User: The target is a CYTH domain-containing protein from the Parcubacteria group, possibly just one domain of it, and the binder is a nanobody.

Target sequence: MHHEFEVKILNIDAAKIEEKLKKLGAVKEGDYLYRSCAFDYPGFTLDKQAAWVRVRDEGNKVMMAYKRRLGVKSNKGDDDGTEEVEVEVSDFETTKHFLMKIGMIVKFEQEKKRTRWKKGDVEFDLDTWPKLKTYLEIESASDKKVYEAMSWLGIDKKGAFLCSTTQIYEMNGIRDKDYISMTFDEWVKRGNE

Starting nanobody: QVKLQESGGGLVQPGGSLRLSCASSVPIGDLVFMGWYRQAPGKQRELVAGINWQLDRFYADSVKGRFTISRDDAKNTVFLQMNSLTTEDTAVYYCNAFLKEGIRVKPYWGQGTQVTVSS

The two are predicted to dock like this:
Amino acid sequence: MHHEFEVKILNIDAAKIEEKLKKLGAVKEGDYLYRSCAFDYPGFTLDKQAAWVRVRDEGNKVMMAYKRRLGVKSNKGDDDGTEEVEVEVSDFETTKHFLMKIGMIVKFEQEKKRTRWKKGDVEFDLDTWPKLKTYLEIESASDKKVYEAMSWLGIDKKGAFLCSTTQIYEMNGIRDKDYISMTFDEWVKRGNE
Amino acid sequence: QVKLQESGGGLVQPGGSLRLSCASSVPIGDLVFMGWYRQAPGKQRELVAGINWQLDRFYADSVKGRFTISRDDAKNTVFLQMNSLTTEDTAVYYCNAFLKEGIRVKPYWGQGTQVTVSS
Repeated sequence: MHHEFEVKILNIDAAKIEEKLKKLGAVKEGDYLYRSCAFDYPGFTLDKQAAWVRVRDEGNKVMMAYKRRLGVKSNKGDDDGTEEVEVEVSDFETTKHFLMKIGMIVKFEQEKKRTRWKKGDVEFDLDTWPKLKTYLEIESASDKKVYEAMSWLGIDKKGAFLCSTTQIYEMNGIRDKDYISMTFDEWVKRGNE
Repeated sequence: QVKLQESGGGLVQPGGSLRLSCASSVPIGDLVFMGWYRQAPGKQRELVAGINWQLDRFYADSVKGRFTISRDDAKNTVFLQMNSLTTEDTAVYYCNAFLKEGIRVKPYWGQGTQVTVSS
């Protein structure tokens, strides 16, 4: 089992970052559109069991998963793990339609754009969520390597954030849980579907 | 350790104005977000107005044009000017801030101040 250390750099100029990555000899691996849709039954019966179904287009494959949080509640909010049953499916939209035909409803959907760069064992991702400015994620096997990679880009260690996308939306005046759909084309508030 | 102190709430007639203040025990230049939420009885807490570290301002649709958020770095204070108040603005108003502590972002809340709009 390998854990990655990851930080976000929220105040960046994406073009300047890419220029620096080129000068460092980093390699651009691609531009991706991620699409994710979570499903439940009417009355959110899976949610009452701390469970959900998700279909996600990961760019190179589409995955459908059932997930259920198994943790004993802690005072710190940690959880002990997630039960998961996962299968690759052939098509994102067809799978969504299939789930709706068997009685599921869309609980939440999101999109994200990612431009991925790599240098050695360091991954640099320029991520854009709808209505948010592009930020940089830096990921490696250790925190030492991540901070070293920040220095390659001239980014002060104080600029590193370890935060969720939900927190980034909150820092931009948006409560993501108020929405059923947050895509680049349109947003739908919960209760307007 | 971080303390947010609200002031300026009270009773006001419809059409009136109030100015809320939130004083921070830390320099507001160190905050990545500072804003106002409100909660009316039986309703969910909602964002009213906020200002982030890039000085972007955010307003709920229900208050656009009537409320103005501002900050005064020298006073470590964020203000909410509330004009043209209606009974629908009656709620407890909470100051909220996000402080970057190391690499993590932690939220802090004030204790709230009551705003009551009634004739």

Where do they meet?

Expert: The site centres on the target's loop residues A160 to C163 and the nearby Q167, E170, M171, N172 and G173. Its L10 and N11 lie near the nanobody's CDR2. Numbering is sequential along each chain, with no antibody scheme. All structures and effects on binding here are computed by modelling the interface, and none is measured.

User: What happens with N52L and F58P, both in CDR2?

Expert: The pair is predicted to be harmful. Originally, N52 grazes target M171 and N172, while F58 rests against target N172 and G173. The variant cannot be placed reliably. Proline removes an aromatic face and constrains the backbone, but the two mutations' effects cannot be separated.

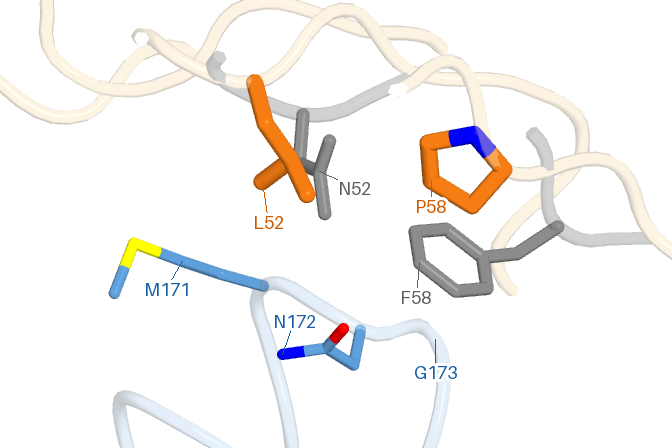
N52L and F58P near target M171, N172 and G173, with old side chains gray, new ones orange and target residues blue. Dashes in these pictures mark polar contacts in a single prediction; only those that persist from model to model count as bonds in the text.

User: What about V105W in CDR3?

Expert: It is expected to hurt badly. V105 sits against target F161 and C163, and its backbone hydrogen-bonds to target Q167. With tryptophan, no dependable binding arrangement emerges, perhaps because the large ring does not fit.

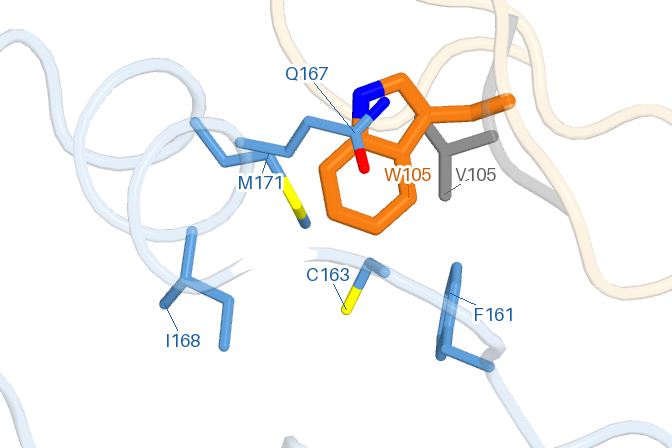
V105W with target F161, C163, Q167, I168 and M171.

User: And K100R, also in CDR3?

Expert: The calculation disfavors it. K100 lies along target F161 and hydrogen-bonds to the backbone of target K158 and A160. The arginine variant's placement is uncertain. The charge is retained, so lysine's compact tip may be what suits those backbone groups.

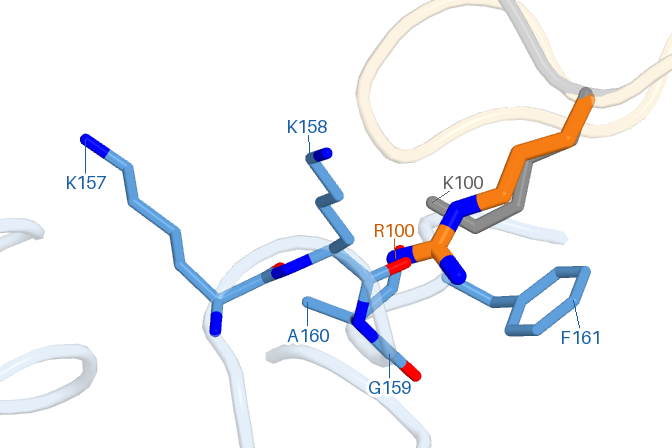
K100R, overlaid on the earlier design's pose, with target K157 through F161.

User: How does V105I fare?

Expert: It is predicted to be harmless, with no clear gain. Isoleucine keeps valine's contacts and also reaches target M171, so there seems to be room for one more carbon. The starting sequence remains the working design.

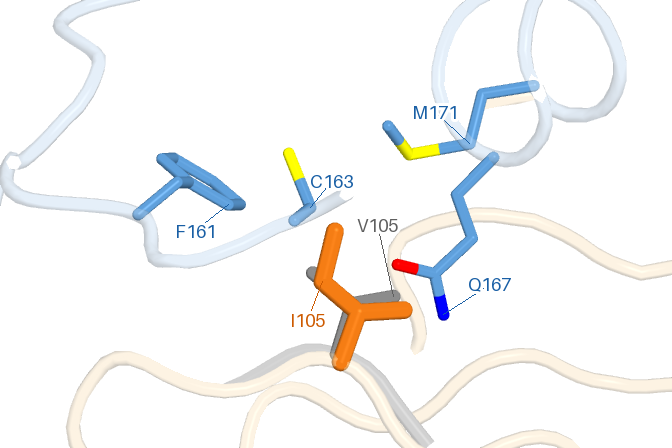
V105I with target F161, C163, Q167 and M171.

User: What does F98N do in CDR3?

Expert: Predicted binding hardly changes, and the mutation is not kept. F98 leans on target E170 and M171, whereas asparagine makes no lasting contact. Nanobody F33 now meets E170 and nanobody V105 meets M171, which may compensate.

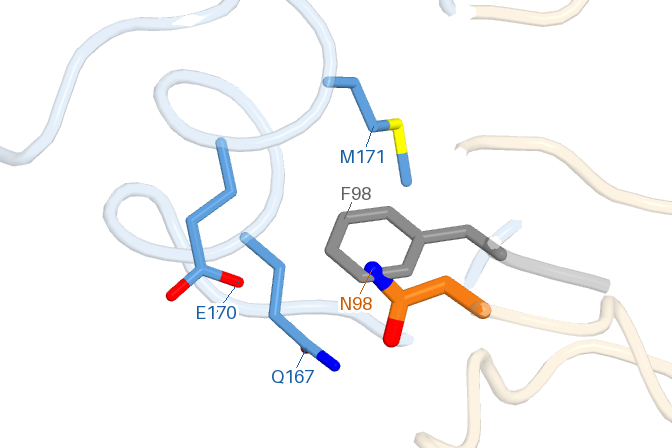
F98N with target Q167, E170 and M171.

User: And Q54D in CDR2?

Expert: It is expected to neither help nor hurt, so Q54 stays. A hydrogen bond to target N11 gives way to a salt bridge with target K133, and nanobody N52 gains a hydrogen bond to target N172. These polar exchanges may roughly cancel.

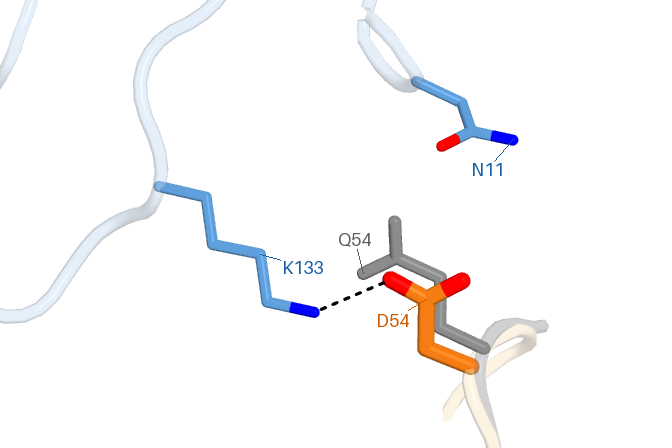
Q54D with target N11 and K133.

User: What about I103L in CDR3?

Expert: It is predicted to improve binding and enters the working design. Both residues contact target A160 and L162 and form a backbone-to-backbone hydrogen bond with L162. Leucine loses the contact with target F5, so the contacts do not explain the gain. Branching farther from the backbone may fit better.

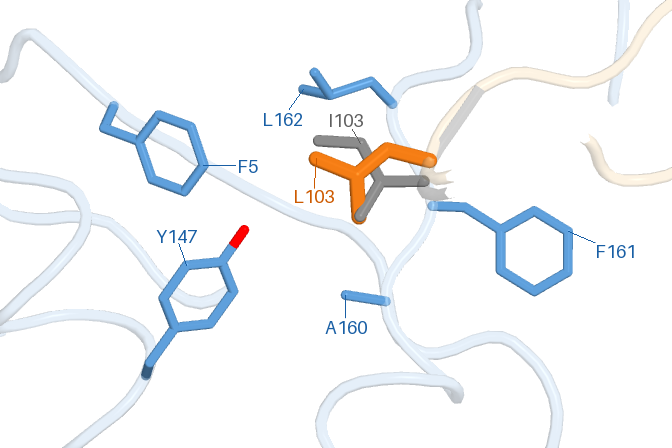
I103L with target F5, Y147, A160, F161 and L162.

User: What does V105I do alongside L103?

Expert: It is again predicted to be neutral and is not kept. Here valine touches target F161 and M171. Isoleucine adds target C163, and both hydrogen-bond through their backbone to target Q167.

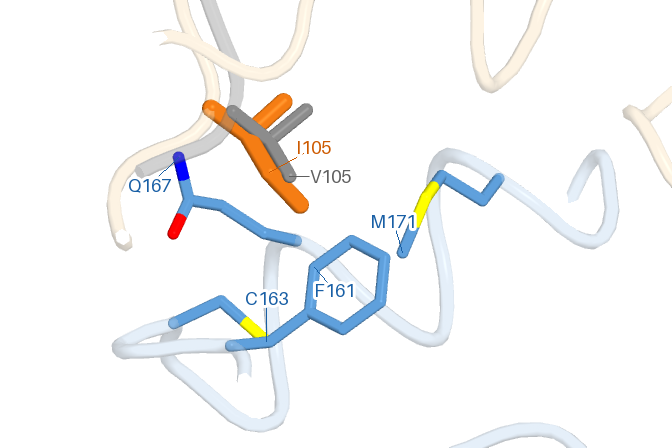
V105I with target F161, C163, Q167 and M171.

User: How about W53K with Q54D in CDR2?

Expert: The calculation finds little difference, so neither is adopted. W53's contact with target L10 disappears, and lysine finds no regular partner. D54 again swaps target N11 for a salt bridge with target K133. The tryptophan seems dispensable in this combination.

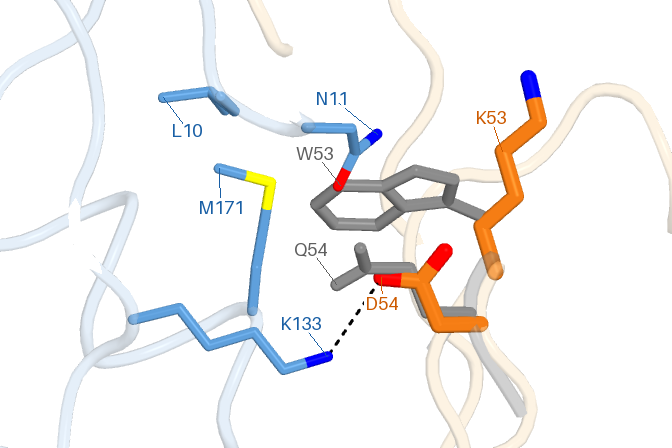
W53K and Q54D with target L10, N11, K133 and M171.

User: And F98N in the current working design?

Expert: It is predicted to be harmless but no improvement, so F98 stays. Asparagine only brushes target E170, where phenylalanine covers both E170 and M171. That ring apparently contributes less than its contacts suggest.

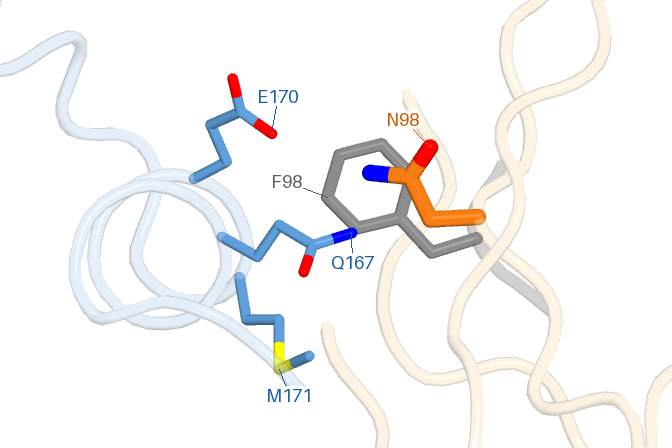
F98N with target Q167, E170 and M171.

User: What happens with V32L in CDR1?

Expert: It is expected to help and joins L103 in the working design. Both side chains contact target F161 and M171. The partners are unchanged, but the longer leucine may fill the space against this hydrophobic pair more snugly.

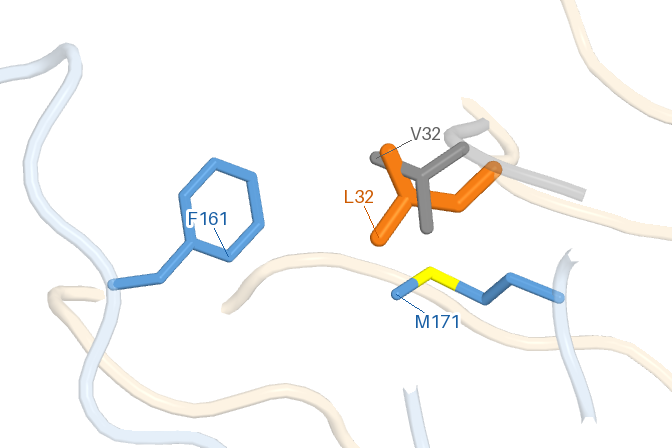
V32L with target F161 and M171.

User: What about R104Y with V105I in CDR3?

Expert: The calculation favors the pair, and both are carried forward. Tyrosine, like arginine, lies against target L162, and its ring may suit that nonpolar surface better. I105 retains valine's contacts and also presses against target Q167, while framework R45 loses its backbone hydrogen bond to target R175. The earlier neutral results for V105I hint that tyrosine matters, but no variant isolates it.

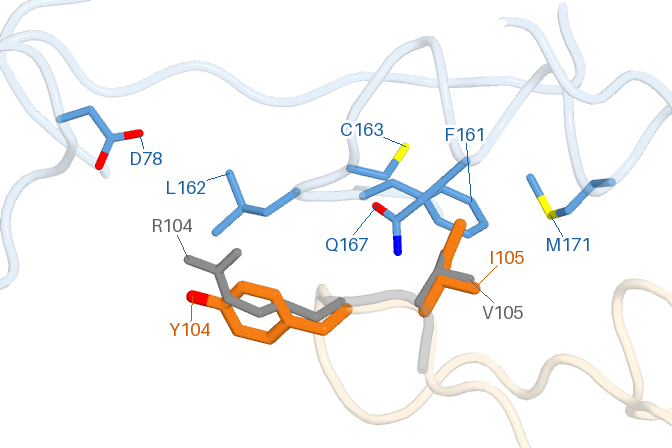
R104Y and V105I with target D78, F161, L162, C163, Q167 and M171.

User: And W53F, F58Y and I105V together?

Expert: They are predicted to impair binding and are dropped. Nanobody position 53 moves from target M171 to N11. Y58 adds a hydrogen bond to target N172 but leaves target G173, which nanobody F33 now touches. V105 gives up close contact with target C163 and Q167, though the hydrogen bond to Q167 survives. Nanobody N52 also loses a hydrogen bond to the target M171 backbone. No single mutation can be blamed.

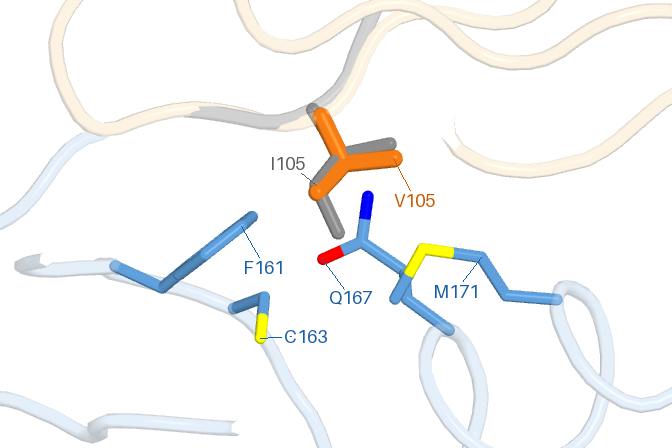
I105V with target F161, C163, Q167 and M171.

User: How do F58W, F98Y and Y104N fare?

Expert: The combination is predicted to be very harmful. W58 keeps target N172 and G173, and Y98 keeps target M171 while hydrogen-bonding to target E170, but N104 only skims target L162. Nanobody W53 gains target L10, yet N52 and Q54 lose hydrogen bonds to target M171 and K133, and I105 sits less closely against target Q167. Uncovering L162 is one plausible cause among several.

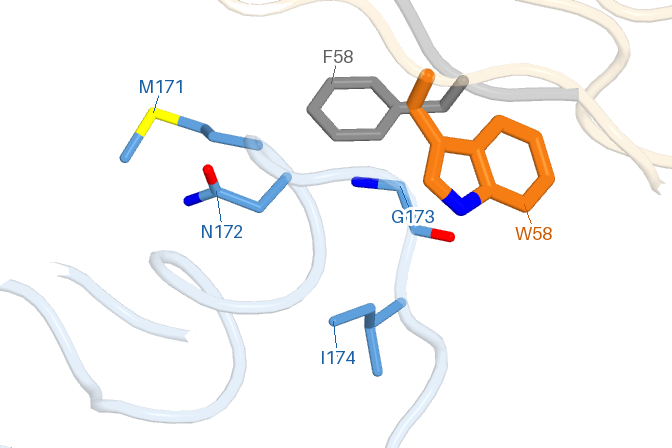
F58W with target M171, N172, G173 and I174.

User: What does N52L do alone?

Expert: It is expected to hurt substantially, so the working design stands. Asparagine hydrogen-bonds to the backbone of target M171, which leucine's side chain cannot do. L52 rests against target N172 instead, and nanobody W53 picks up target N11. In these surroundings, the new contacts apparently cannot repay the lost bond.

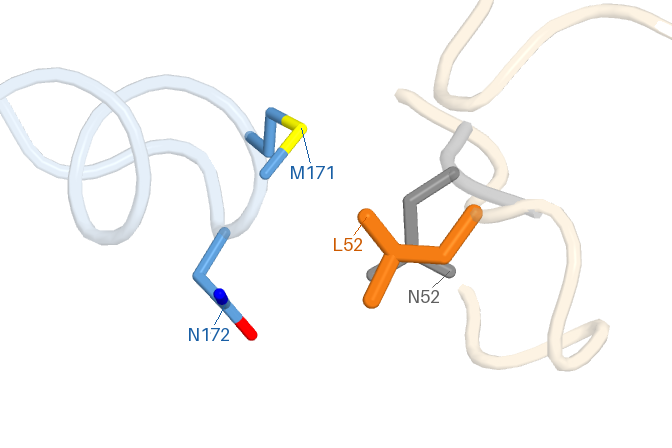
N52L with target M171 and N172.

User: What about F33A in CDR1, N52L in CDR2 and P107K in CDR3 together?

Expert: This variant is predicted to improve binding and becomes the working design. A33 keeps only slight contact with target M171, where F33 sat. L52 again lacks the hydrogen bond but now lies against M171 itself, possibly in space the ring vacates. Proline had no consistent partner, whereas K107 lies along target E170 and forms a salt bridge with it. Nanobody W53 gains target L10 and N11. Since N52L alone is disfavored, F33A, P107K or both must change the balance.

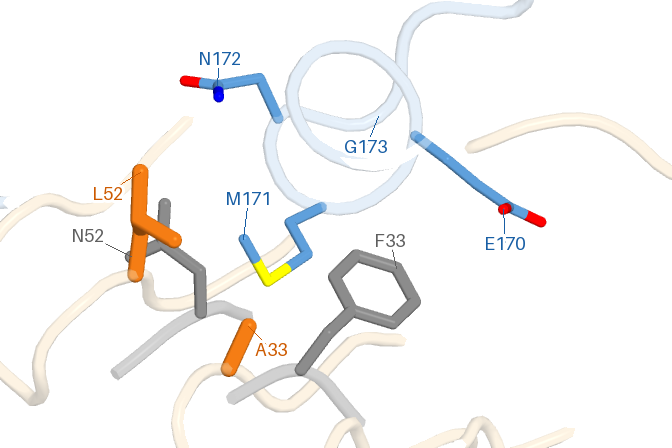
F33A and N52L with target E170, M171, N172 and G173.

User: Which design is best overall?

Expert: That last variant, carrying V32L, F33A, N52L, I103L, R104Y, V105I and P107K. It is predicted to bind far better than the starting nanobody, and its interface is modelled with confidence.

Final sequence: QVKLQESGGGLVQPGGSLRLSCASSVPIGDLLAMGWYRQAPGKQRELVAGILWQLDRFYADSVKGRFTISRDDAKNTVFLQMNSLTTEDTAVYYCNAFLKEGLYIKKYWGQGTQVTVSS

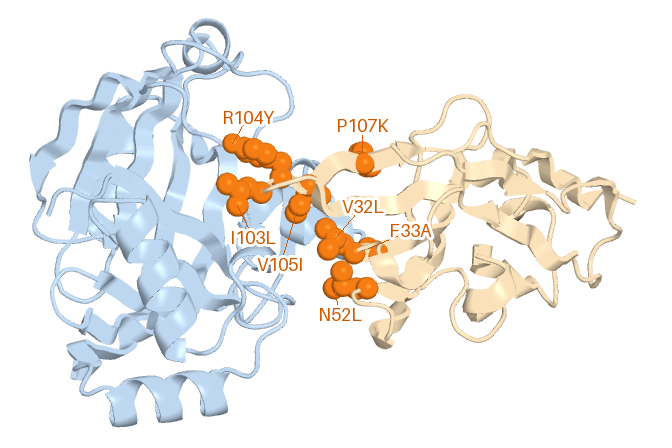
The final complex, with the target pale blue, the nanobody pale orange and side chains that differ from the start as orange spheres.

User: What does this target want from a binder?

Expert: The predictions favor well-fitted nonpolar side chains around target F161, L162 and M171. On the nanobody, that means leucine at 32 and 103, valine or isoleucine at 105, and probably tyrosine at 104. Backbone hydrogen bonds from nanobody 103 and 105 to target L162 and Q167 accompany these contacts, and lysine at 100 suits the backbone of target K158 and A160.

Around this core, the best design has nanobody F58 over target N172 and G173, K107 paired with target E170, and D56 paired with target K133, though none is tested alone. Nanobody positions 53, 54 and 98 appear more tolerant.

The calculation disfavors tryptophan at nanobody 105, arginine at 100, and every tested combination that replaces F58. Position 52 depends on its surroundings: with F33 and P107 present, the predictions prefer asparagine, and they favor leucine only in the company of A33 and K107.